How can a small helical protein grip a surface where greasy strand residues lie beside acidic side chains and loop backbone? It has to cover the nonpolar patches while offering partners to the polar groups around them. That is the problem posed by this site on a PBP family phospholipid-binding protein from Pseudomonadota, of which the sequence may be one domain.

Target: MLILTSPDFNPGETIPVRFTCDGDNVSPAFRWTGLPEGTKELLLVCDDPDAPSGIFRHWAAWGISPESGFLRSGFGPETLEPGFHQAINDFGKPGYGGPCPPEGVTPHAYHFRLSALREPITTAASGASCEEIITLAQPKVIEFTELVGFYGR

Starting binder, 88 residues: GEVRRLYRRFLRFMERYIEKYGELDEDDPIYRQIKRSRKNPESELARKAFFIRARHVLKVAYEEVKDKDPELAREVEELLREVEEVLG

Backbone model:
Amino acid sequence: MLILTSPDFNPGETIPVRFTCDGDNVSPAFRWTGLPEGTKELLLVCDDPDAPSGIFRHWAAWGISPESGFLRSGFGPETLEPGFHQAINDFGKPGYGGPCPPEGVTPHAYHFRLSALREPITTAASGASCEEIITLAQPKVIEFTELVGFYGR
Amino acid sequence: GEVRRLYRRFLRFMERYIEKYGELDEDDPIYRQIKRSRKNPESELARKAFFIRARHVLKVAYEEVKDKDPELAREVEELLREVEEVLG
Repeated sequence: MLILTSPDFNPGETIPVRFTCDGDNVSPAFRWTGLPEGTKELLLVCDDPDAPSGIFRHWAAWGISPESGFLRSGFGPETLEPGFHQAINDFGKPGYGGPCPPEGVTPHAYHFRLSALREPITTAASGASCEEIITLAQPKVIEFTELVGFYGR
Repeated sequence: GEVRRLYRRFLRFMERYIEKYGELDEDDPIYRQIKRSRKNPESELARKAFFIRARHVLKVAYEEVKDKDPELAREVEELLREVEEVLG
């Protein structure tokens, strides 16, 4: 059974400010176990399904190798690593855009979804949106799981 | 309601699990948080956080017993399904 955790926050905890629009605005680190047989690539998506405008997608990162069991923290809009790809997020910028809910409202839940893919995503257009990547990935998903944290301003 | 009943079923499952197999990983901070959460959560945020953590604990329990206790593994899967429904 696929399990996703982070050394930076526990499930149901407040996401540290470093990983939000109020801090360094970079991605958290992640660890995973229990990958299904046949996994060739991983896709990691961050979204806020409770946003007023509908599901707001903060990040989609793919090309993640299943072998390490770990993805480091510190990805920002312009961070590039070989084999690692990031979509244009719903802020209209490449890469990770952290939690940034309206001030003075109940904290929002931010879902980090890890999908184990039976085939790599190789057909993404340059400048693909998170939604486009999720659509390309959908028929390849063997199993998915999520890590959920909260953030409020 | 149905959320309070699920909360009680989870706690009873944890008690039965510990009696039969002992503690899960006591160094797991998520497991420790669940053990300390003996009081019914009062806010929607606290309730959501509780079931997010319960989901993690149930997945860990499943991996521990899936090959050695198929009946308990099936109970864990039923609880996971219900927790997922509460979380939406």

Nothing here is measured: the structures are computed, and each change in binding reflects a model's assessment of the interface. Each round makes replacements in the incumbent, the best binder so far.

## Round 1: position 30

What does Ile30Thr do in helix 2, where isoleucine rests on the target's Asn10 and Pro11?

It gives a better predicted binder, which becomes the incumbent. Thr30 keeps only Pro11, which the binder's His56 now also touches, while its Gln33 loses a hydrogen bond to target Glu13. A smaller, more polar residue may suit this loop.

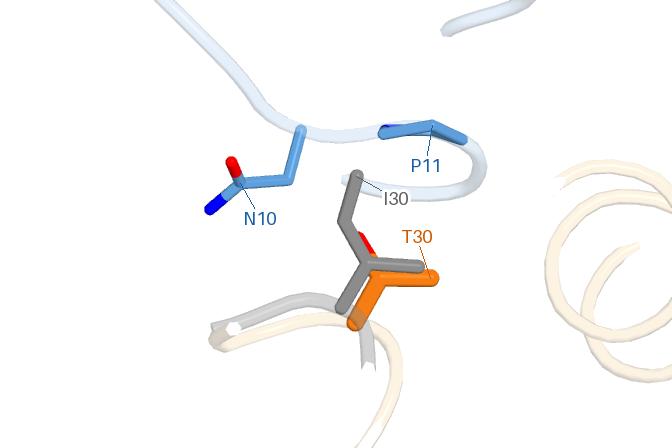
Ile30Thr near Asn10 and Pro11, with the old side chain gray, the new one orange and target residues blue. The close-ups each come from a single predicted structure, whose polar contacts are dashed; the discussion ignores those that don't recur across predictions.

## Round 2: positions 52 and 64

Ile52, in helix 3, covers target Pro11, Gly12, Val148 and Phe150, while Glu64 has no steady partner. How do Ile52Tyr and Glu64Ala fare?

The pair makes a better predicted binder and is carried forward. Tyr52 covers the same four residues, and the binder's Gln33 regains its hydrogen bond. A broad ring plausibly fills this nonpolar patch better, though Ala64 may contribute.

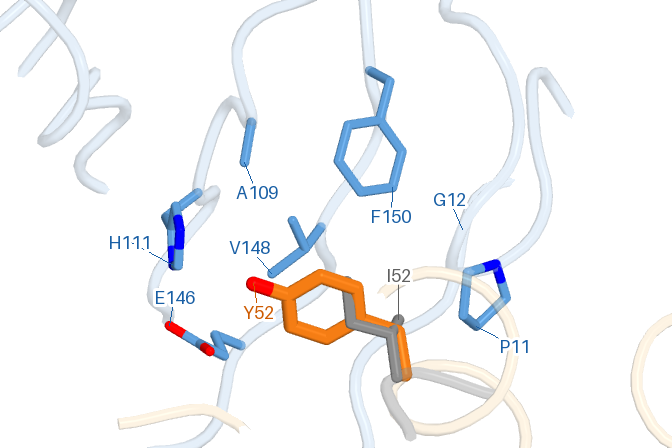
Ile52Tyr among Pro11, Gly12, Val148 and Phe150.

## Round 3: positions 29 and 60

Pro29 lies against target Asn10, and Val60 grazes Ile3. What follows from Pro29Arg with Val60Pro?

The variant is a far poorer predicted binder. Arg29 only brushes the target's Pro7 and Asn10, while Pro60 presses on Ile3. Proline lacks the backbone NH a helix needs, so helix 3 may suffer, but either replacement could be responsible.

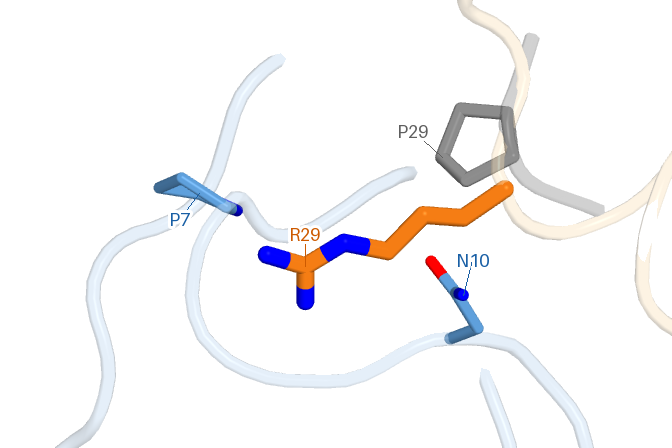
Pro29Arg beside Pro7 and Asn10.

## Round 4: positions 48, 59, 60 and 63

What about Lys48Glu, Lys59Ile, Val60His and Glu63Lys together? Lys48 and Val60 skim target Phe150 and Ile3, respectively. Lys59 touches Met1 and Ile3 and hydrogen-bonds to Thr145, while Glu63 lies against Met1 and bonds to its backbone.

This is a far poorer predicted binder, and the model cannot place it reliably. Two charge reversals and the removal of hydrogen-bonding groups are suspects, none tested alone.

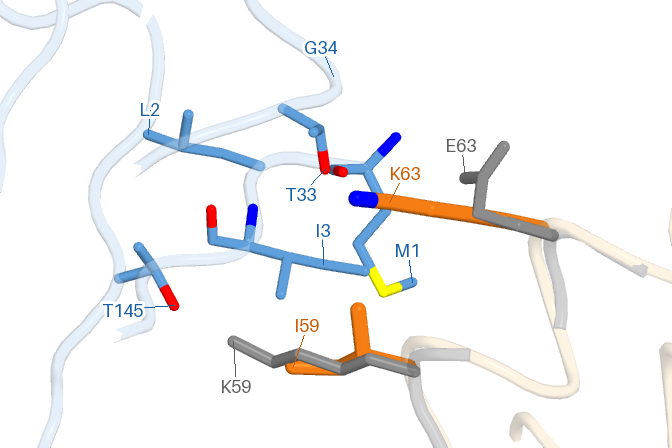
Lys59Ile and Glu63Lys, laid onto the earlier pose, near Met1, Ile3 and Thr145.

## Round 5: positions 29, 45, 52 and 80

Pro29 meets target Asn10, Leu45 meets Pro107 and Phe150, Tyr52 covers its patch, and Leu80 touches Met1. What comes of Pro29Ala, Leu45Arg, Tyr52Phe and Leu80Phe?

A poorer predicted binder results. Arg45 keeps its partners, but Ala29 scarcely reaches Asn10, Phe52 loses Gly12, and Phe80 leaves Met1. Small packing losses may add up.

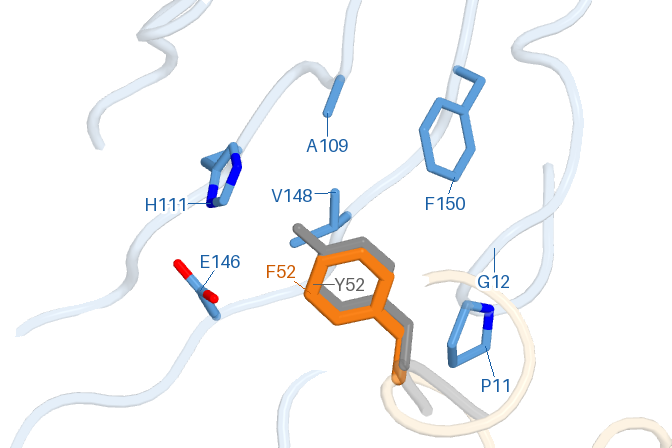
Tyr52Phe near Pro11, Gly12, Val148 and Phe150.

## Round 6: position 63

Glu63 touches target Met1 and hydrogen-bonds to its backbone. What happens with Glu63Arg alone?

It is a poorer predicted binder. Arg63 still bonds to Met1's backbone and adds contacts with the target's Ile3 and Thr33, so more contacts need not help. An acid may better suit the target's amino terminus, which can carry a positive charge.

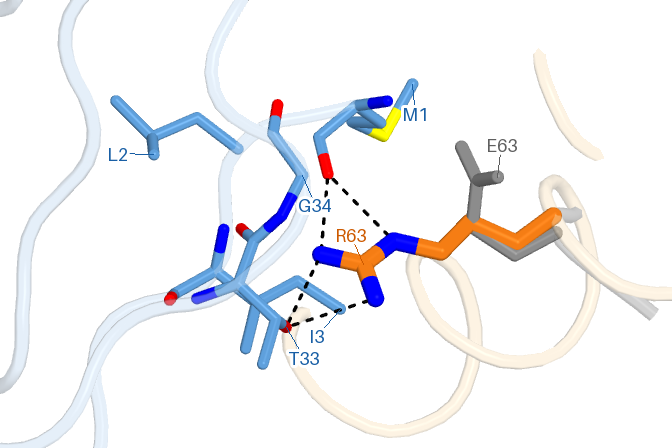
Glu63Arg near Met1, Ile3 and target Thr33.

## Round 7: positions 11, 33, 34 and 49

How do Leu11Met, Gln33Thr, Ile34Val and Ala49Arg perform? The binder's Leu11 and Ile34 have no steady target contacts, Gln33 bonds to target Glu13, and Ala49 sits on Gly12.

The combination is a better predicted binder and takes over as incumbent. Arg49 hydrogen-bonds to Gly12's backbone and lies on Phe150. The binder's Thr33 largely withdraws from Glu13, and its Arg53 forms a salt bridge there. Arginine's long stem and polar tip seem suited to this mixed surface, but all four replacements share the credit.

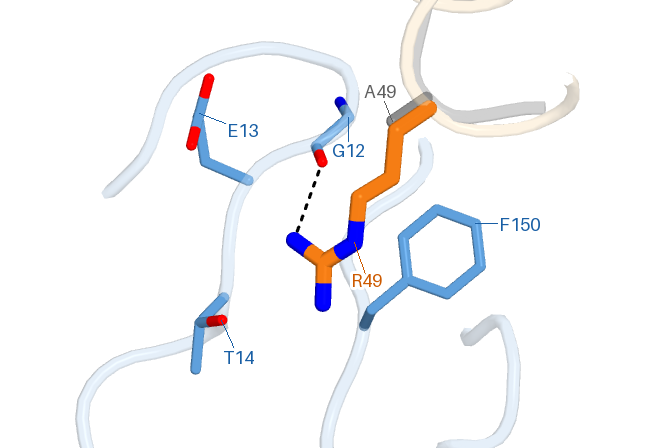
Ala49Arg beside Gly12, Glu13 and Phe150.

## Round 8: positions 53 and 63

Arg53 pairs with target Glu13, and Glu63 with Met1. What if Arg53Lys accompanies Glu63Arg?

The variant is a comparable predicted binder, and the incumbent stays. Lys53 preserves the salt bridge and bonds to Gly12's backbone, while Arg63 repeats its round 6 contacts. Lysine may offset a cost at 63, or that cost may be smaller in this background.

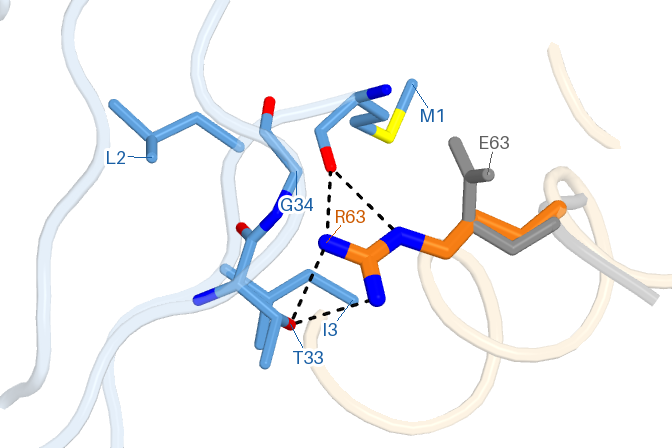
Glu63Arg near Met1, Ile3 and target Thr33.

## Round 9: positions 29 and 60

With Pro29 on target Asn10 and Val60 just reaching Ile3, what is the effect of Pro29Asn and Val60Phe?

Together they make a poorer predicted binder. Phe60 packs against the target's Ile3 and Thr5, while Asn29 retains little contact with Asn10. Losing proline's fit or rigidity may outweigh the added packing, or the ring may itself be unwelcome.

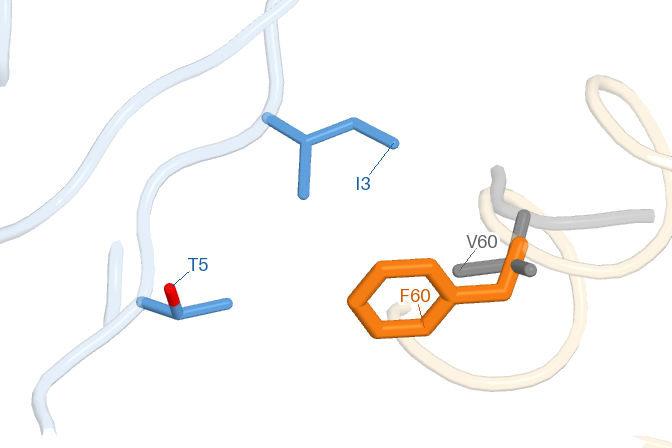
Val60Phe beside Ile3 and Thr5.

## Round 10: position 59

Lys59 lies across target Met1 and Ile3 and bonds to Thr145. How does Lys59Ala compare?

It is about as good a predicted binder, leaving the incumbent in place. Ala59 touches only Ile3, so the lysine's other contacts apparently add little net benefit.

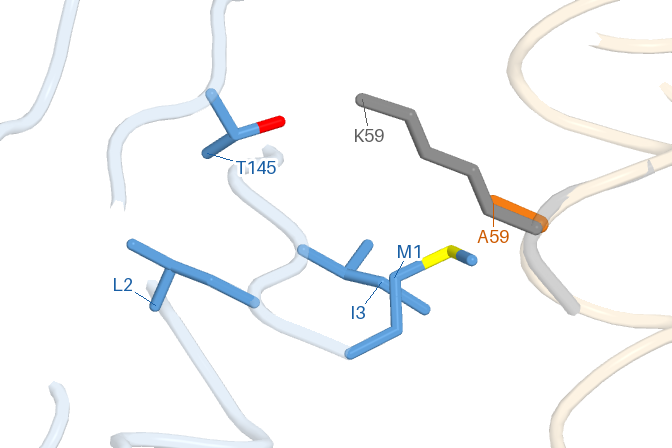
Lys59Ala near Met1, Ile3 and Thr145.

## Round 11: positions 30, 45, 59 and 63

What do Thr30Ser, Leu45Val, Lys59Glu and Glu63Met bring? In order, the old residues meet the target at Pro11; Pro107 and Phe150; Met1, Ile3 and Thr145; and Met1.

They yield a poorer predicted binder. Ser30 makes only faint contact, Val45 trades Pro107 for Thr106, and Glu59 and Met63 pack without the old hydrogen bonds. Given round 10, the missing Thr145 bond is an unlikely sole cause.

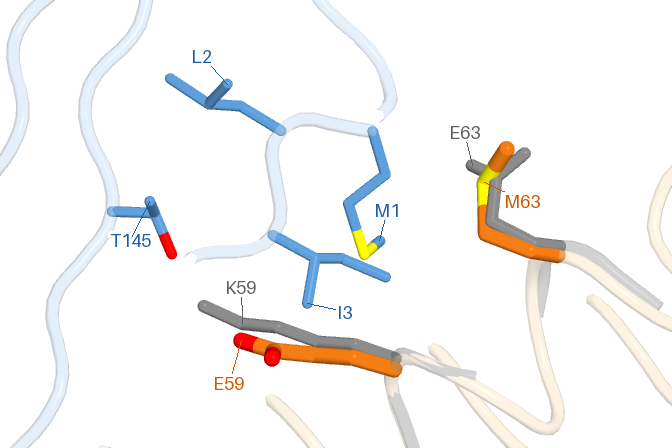
Lys59Glu and Glu63Met near Met1, Ile3 and Thr145.

## Round 12: positions 24, 45, 49 and 61

Leu24 and Ala61 lack steady target contacts, Leu45 covers target Pro107 and Phe150, and Arg49 joins Gly12 and Phe150. Where do Leu24Tyr, Leu45Tyr, Arg49Ala and Ala61Ile lead?

They lead to a far poorer predicted binder. Tyr45 adds target Thr106, but Ala49 cannot make arginine's hydrogen bond, and Arg53 loses its salt bridge. Those losses may matter, as may extra bulk within the binder.

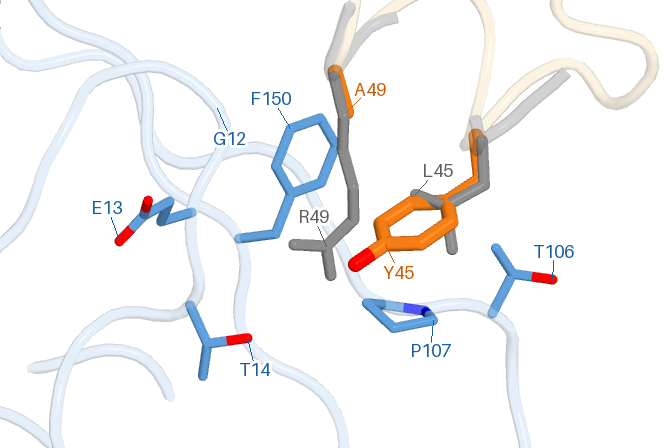
Leu45Tyr and Arg49Ala near Gly12, Thr106, Pro107 and Phe150.

## Round 13: position 63

What does Glu63Asp do to the residue that touches target Met1 and bonds to its backbone?

The result is an equivalent predicted binder, so Glu63 stays. Asp63 keeps both interactions, suggesting that either length of acid serves.

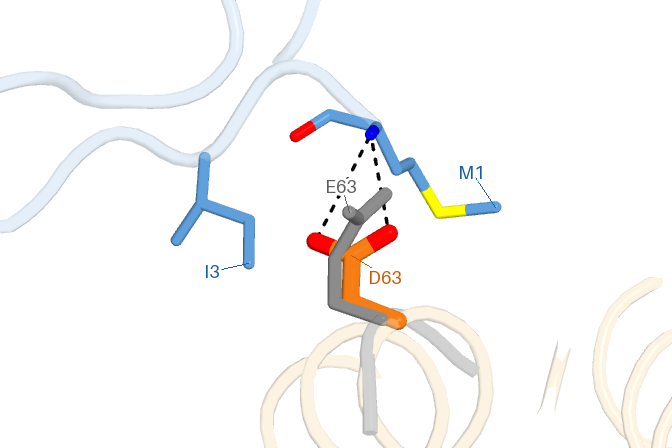
Glu63Asp beside Met1 and Ile3.

## Round 14: positions 49, 52, 59 and 62

How does the binder respond to Arg49Lys, Tyr52Ala, Lys59Arg and Tyr62Gly? Arg49 holds target Gly12 and Phe150, Tyr52 covers Val148 and Phe150, Lys59 reaches Met1, Ile3 and Thr145, and Tyr62 rests on Met1.

It becomes a far poorer predicted binder. Arg59 gains a salt bridge to target Glu143, but Lys49 loses the Gly12 bond, Ala52 leaves Phe150, and Gly62 hardly reaches Met1. Removing two rings probably costs packing, and glycine may loosen the helix.

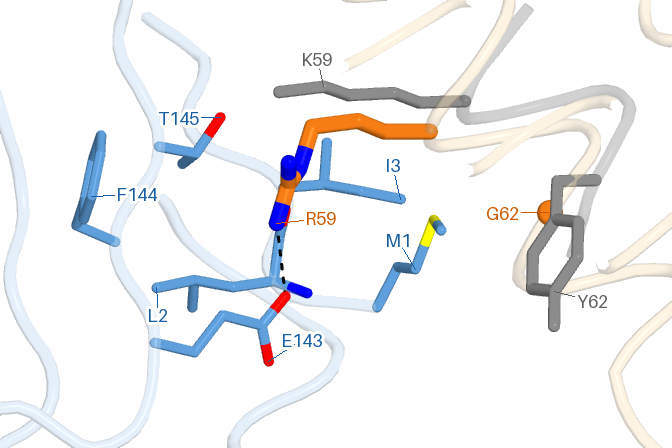
Lys59Arg and Tyr62Gly near Met1, Glu143 and Thr145.

## Round 15: positions 30, 49, 52 and 53

Thr30 touches target Pro11, Arg49 and Tyr52 share Phe150, and Arg49 and Arg53 bond to Gly12 and Glu13, respectively. What follows Thr30Ile, Arg49Ala, Tyr52Ile and Arg53Val?

A far poorer predicted binder emerges. Ile52 still covers the nonpolar patch, but Ile30 has no steady contact, and both arginine bonds vanish. The target's loop likely needs polar partners that these side chains cannot supply.

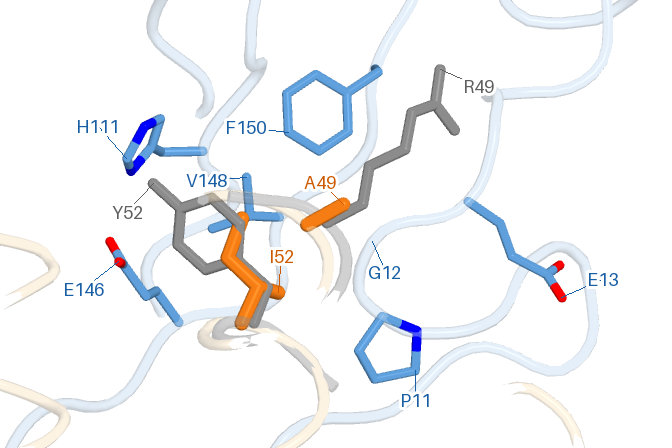
Tyr52Ile and Arg49Ala near Pro11, Gly12, Val148 and Phe150.

## Round 16: positions 49 and 59

What about Arg49Leu with Lys59Arg? Arg49 engages target Gly12 and Phe150, and Lys59 engages Met1, Ile3 and Thr145.

The pair gives a far poorer predicted binder, with no dependable docked structure. Leucine's side chain cannot bond to Gly12, making position 49 a suspect, although Arg59 is never tested alone.

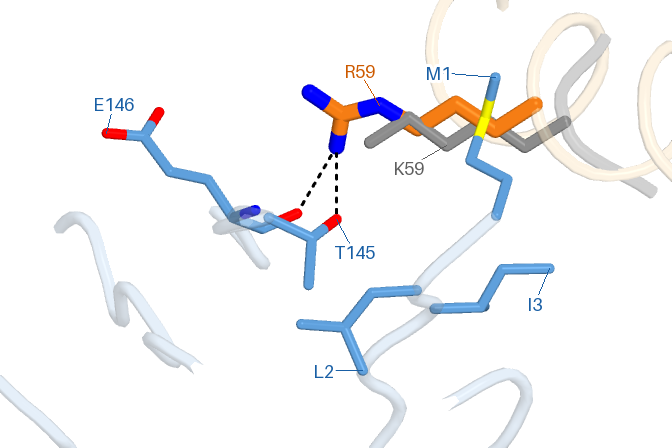
Lys59Arg near Met1, Ile3 and Thr145.

## Round 17: positions 48, 49, 52 and 55

Lys48 grazes target Asp50 and Phe150, Arg49 bonds to Gly12, Tyr52 covers Val148 and Phe150, and Arg55 forms a salt bridge with Glu146. What do Lys48Ala, Arg49Leu, Tyr52Glu and Arg55Met produce?

This is a far poorer predicted binder, whose position on the target is uncertain. Removing three positive charges and adding an acid probably clashes with a site bordered by acids.

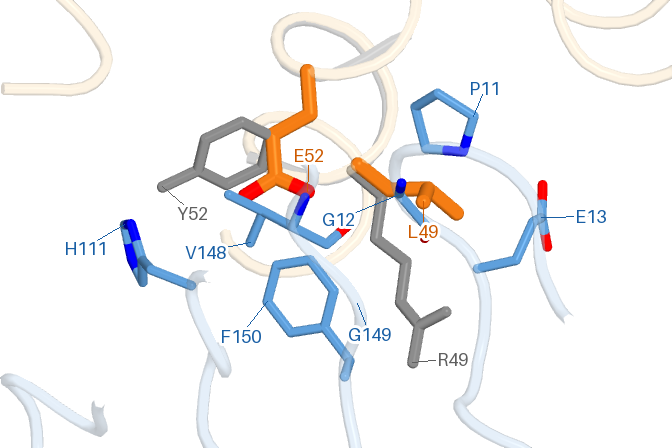
Arg49Leu and Tyr52Glu, laid onto the earlier pose, near Gly12, Val148 and Phe150.

## Round 18: positions 29 and 63

Pro29 contacts target Asn10, and Glu63 contacts Met1. How do Pro29Thr and Glu63Tyr turn out?

They make a far poorer predicted binder. Thr29 only skims Asn10, while Tyr63 keeps the Met1 interactions and adds Ile3. These modest contact changes do not explain so large a drop.

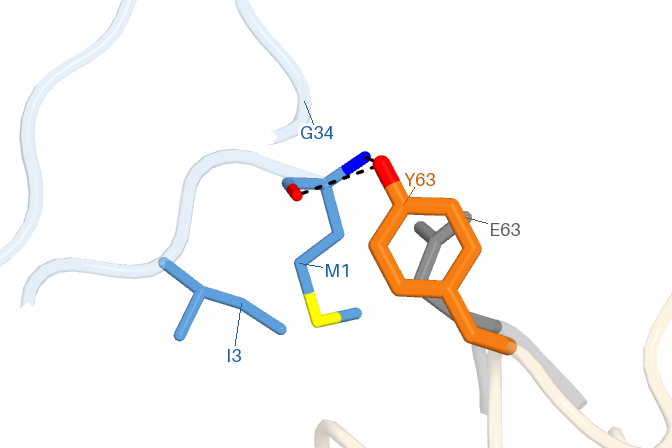
Glu63Tyr beside Met1 and Ile3.

## What the target wants

The overall best is the round 7 design, a far better predicted binder than the start, with a confidently modelled interface. It carries Leu11Met, Ile30Thr, Gln33Thr, Ile34Val, Ala49Arg, Ile52Tyr and Glu64Ala.

Final binder: GEVRRLYRRFMRFMERYIEKYGELDEDDPTYRTVKRSRKNPESELARKRFFYRARHVLKVAYEAVKDKDPELAREVEELLREVEEVLG

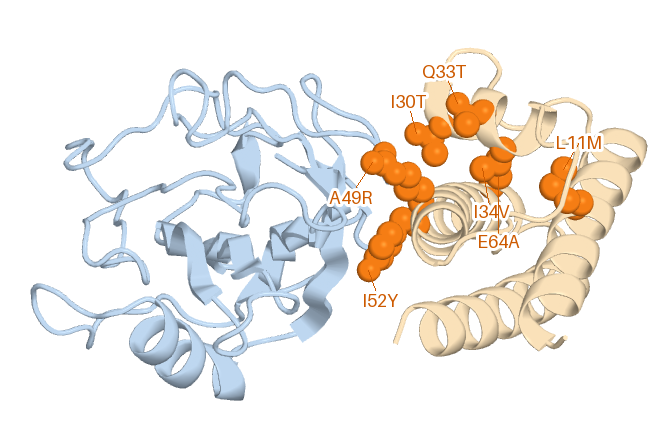
The final complex, with the target pale blue, the binder pale orange and side chains that differ from the start as orange spheres.

The predictions favor nonpolar cover of the target's Pro107, Val148 and Phe150 by the binder's Leu45 and Tyr52, with polar partners alongside: Arg49 for the Gly12 backbone, arginine or perhaps lysine at 53 for Glu13, and Arg55 for Glu146. Pro29 and the small, polar Thr30 fit the target's Asn10 and Pro11, helped by His56. Around target Met1, the favored arrangement is packing from Tyr62 and Leu80 with either acid at 63, while position 59 accepts lysine or alanine.

They disfavor stripping positive charges or aromatic rings from helix 3, or putting proline or glycine into it. Every variant lacking Pro29 or giving up Arg49 is a poorer predicted binder, although each carries other replacements too, so these are cautions about combinations. Extra contacts alone are no reason to expect tighter binding.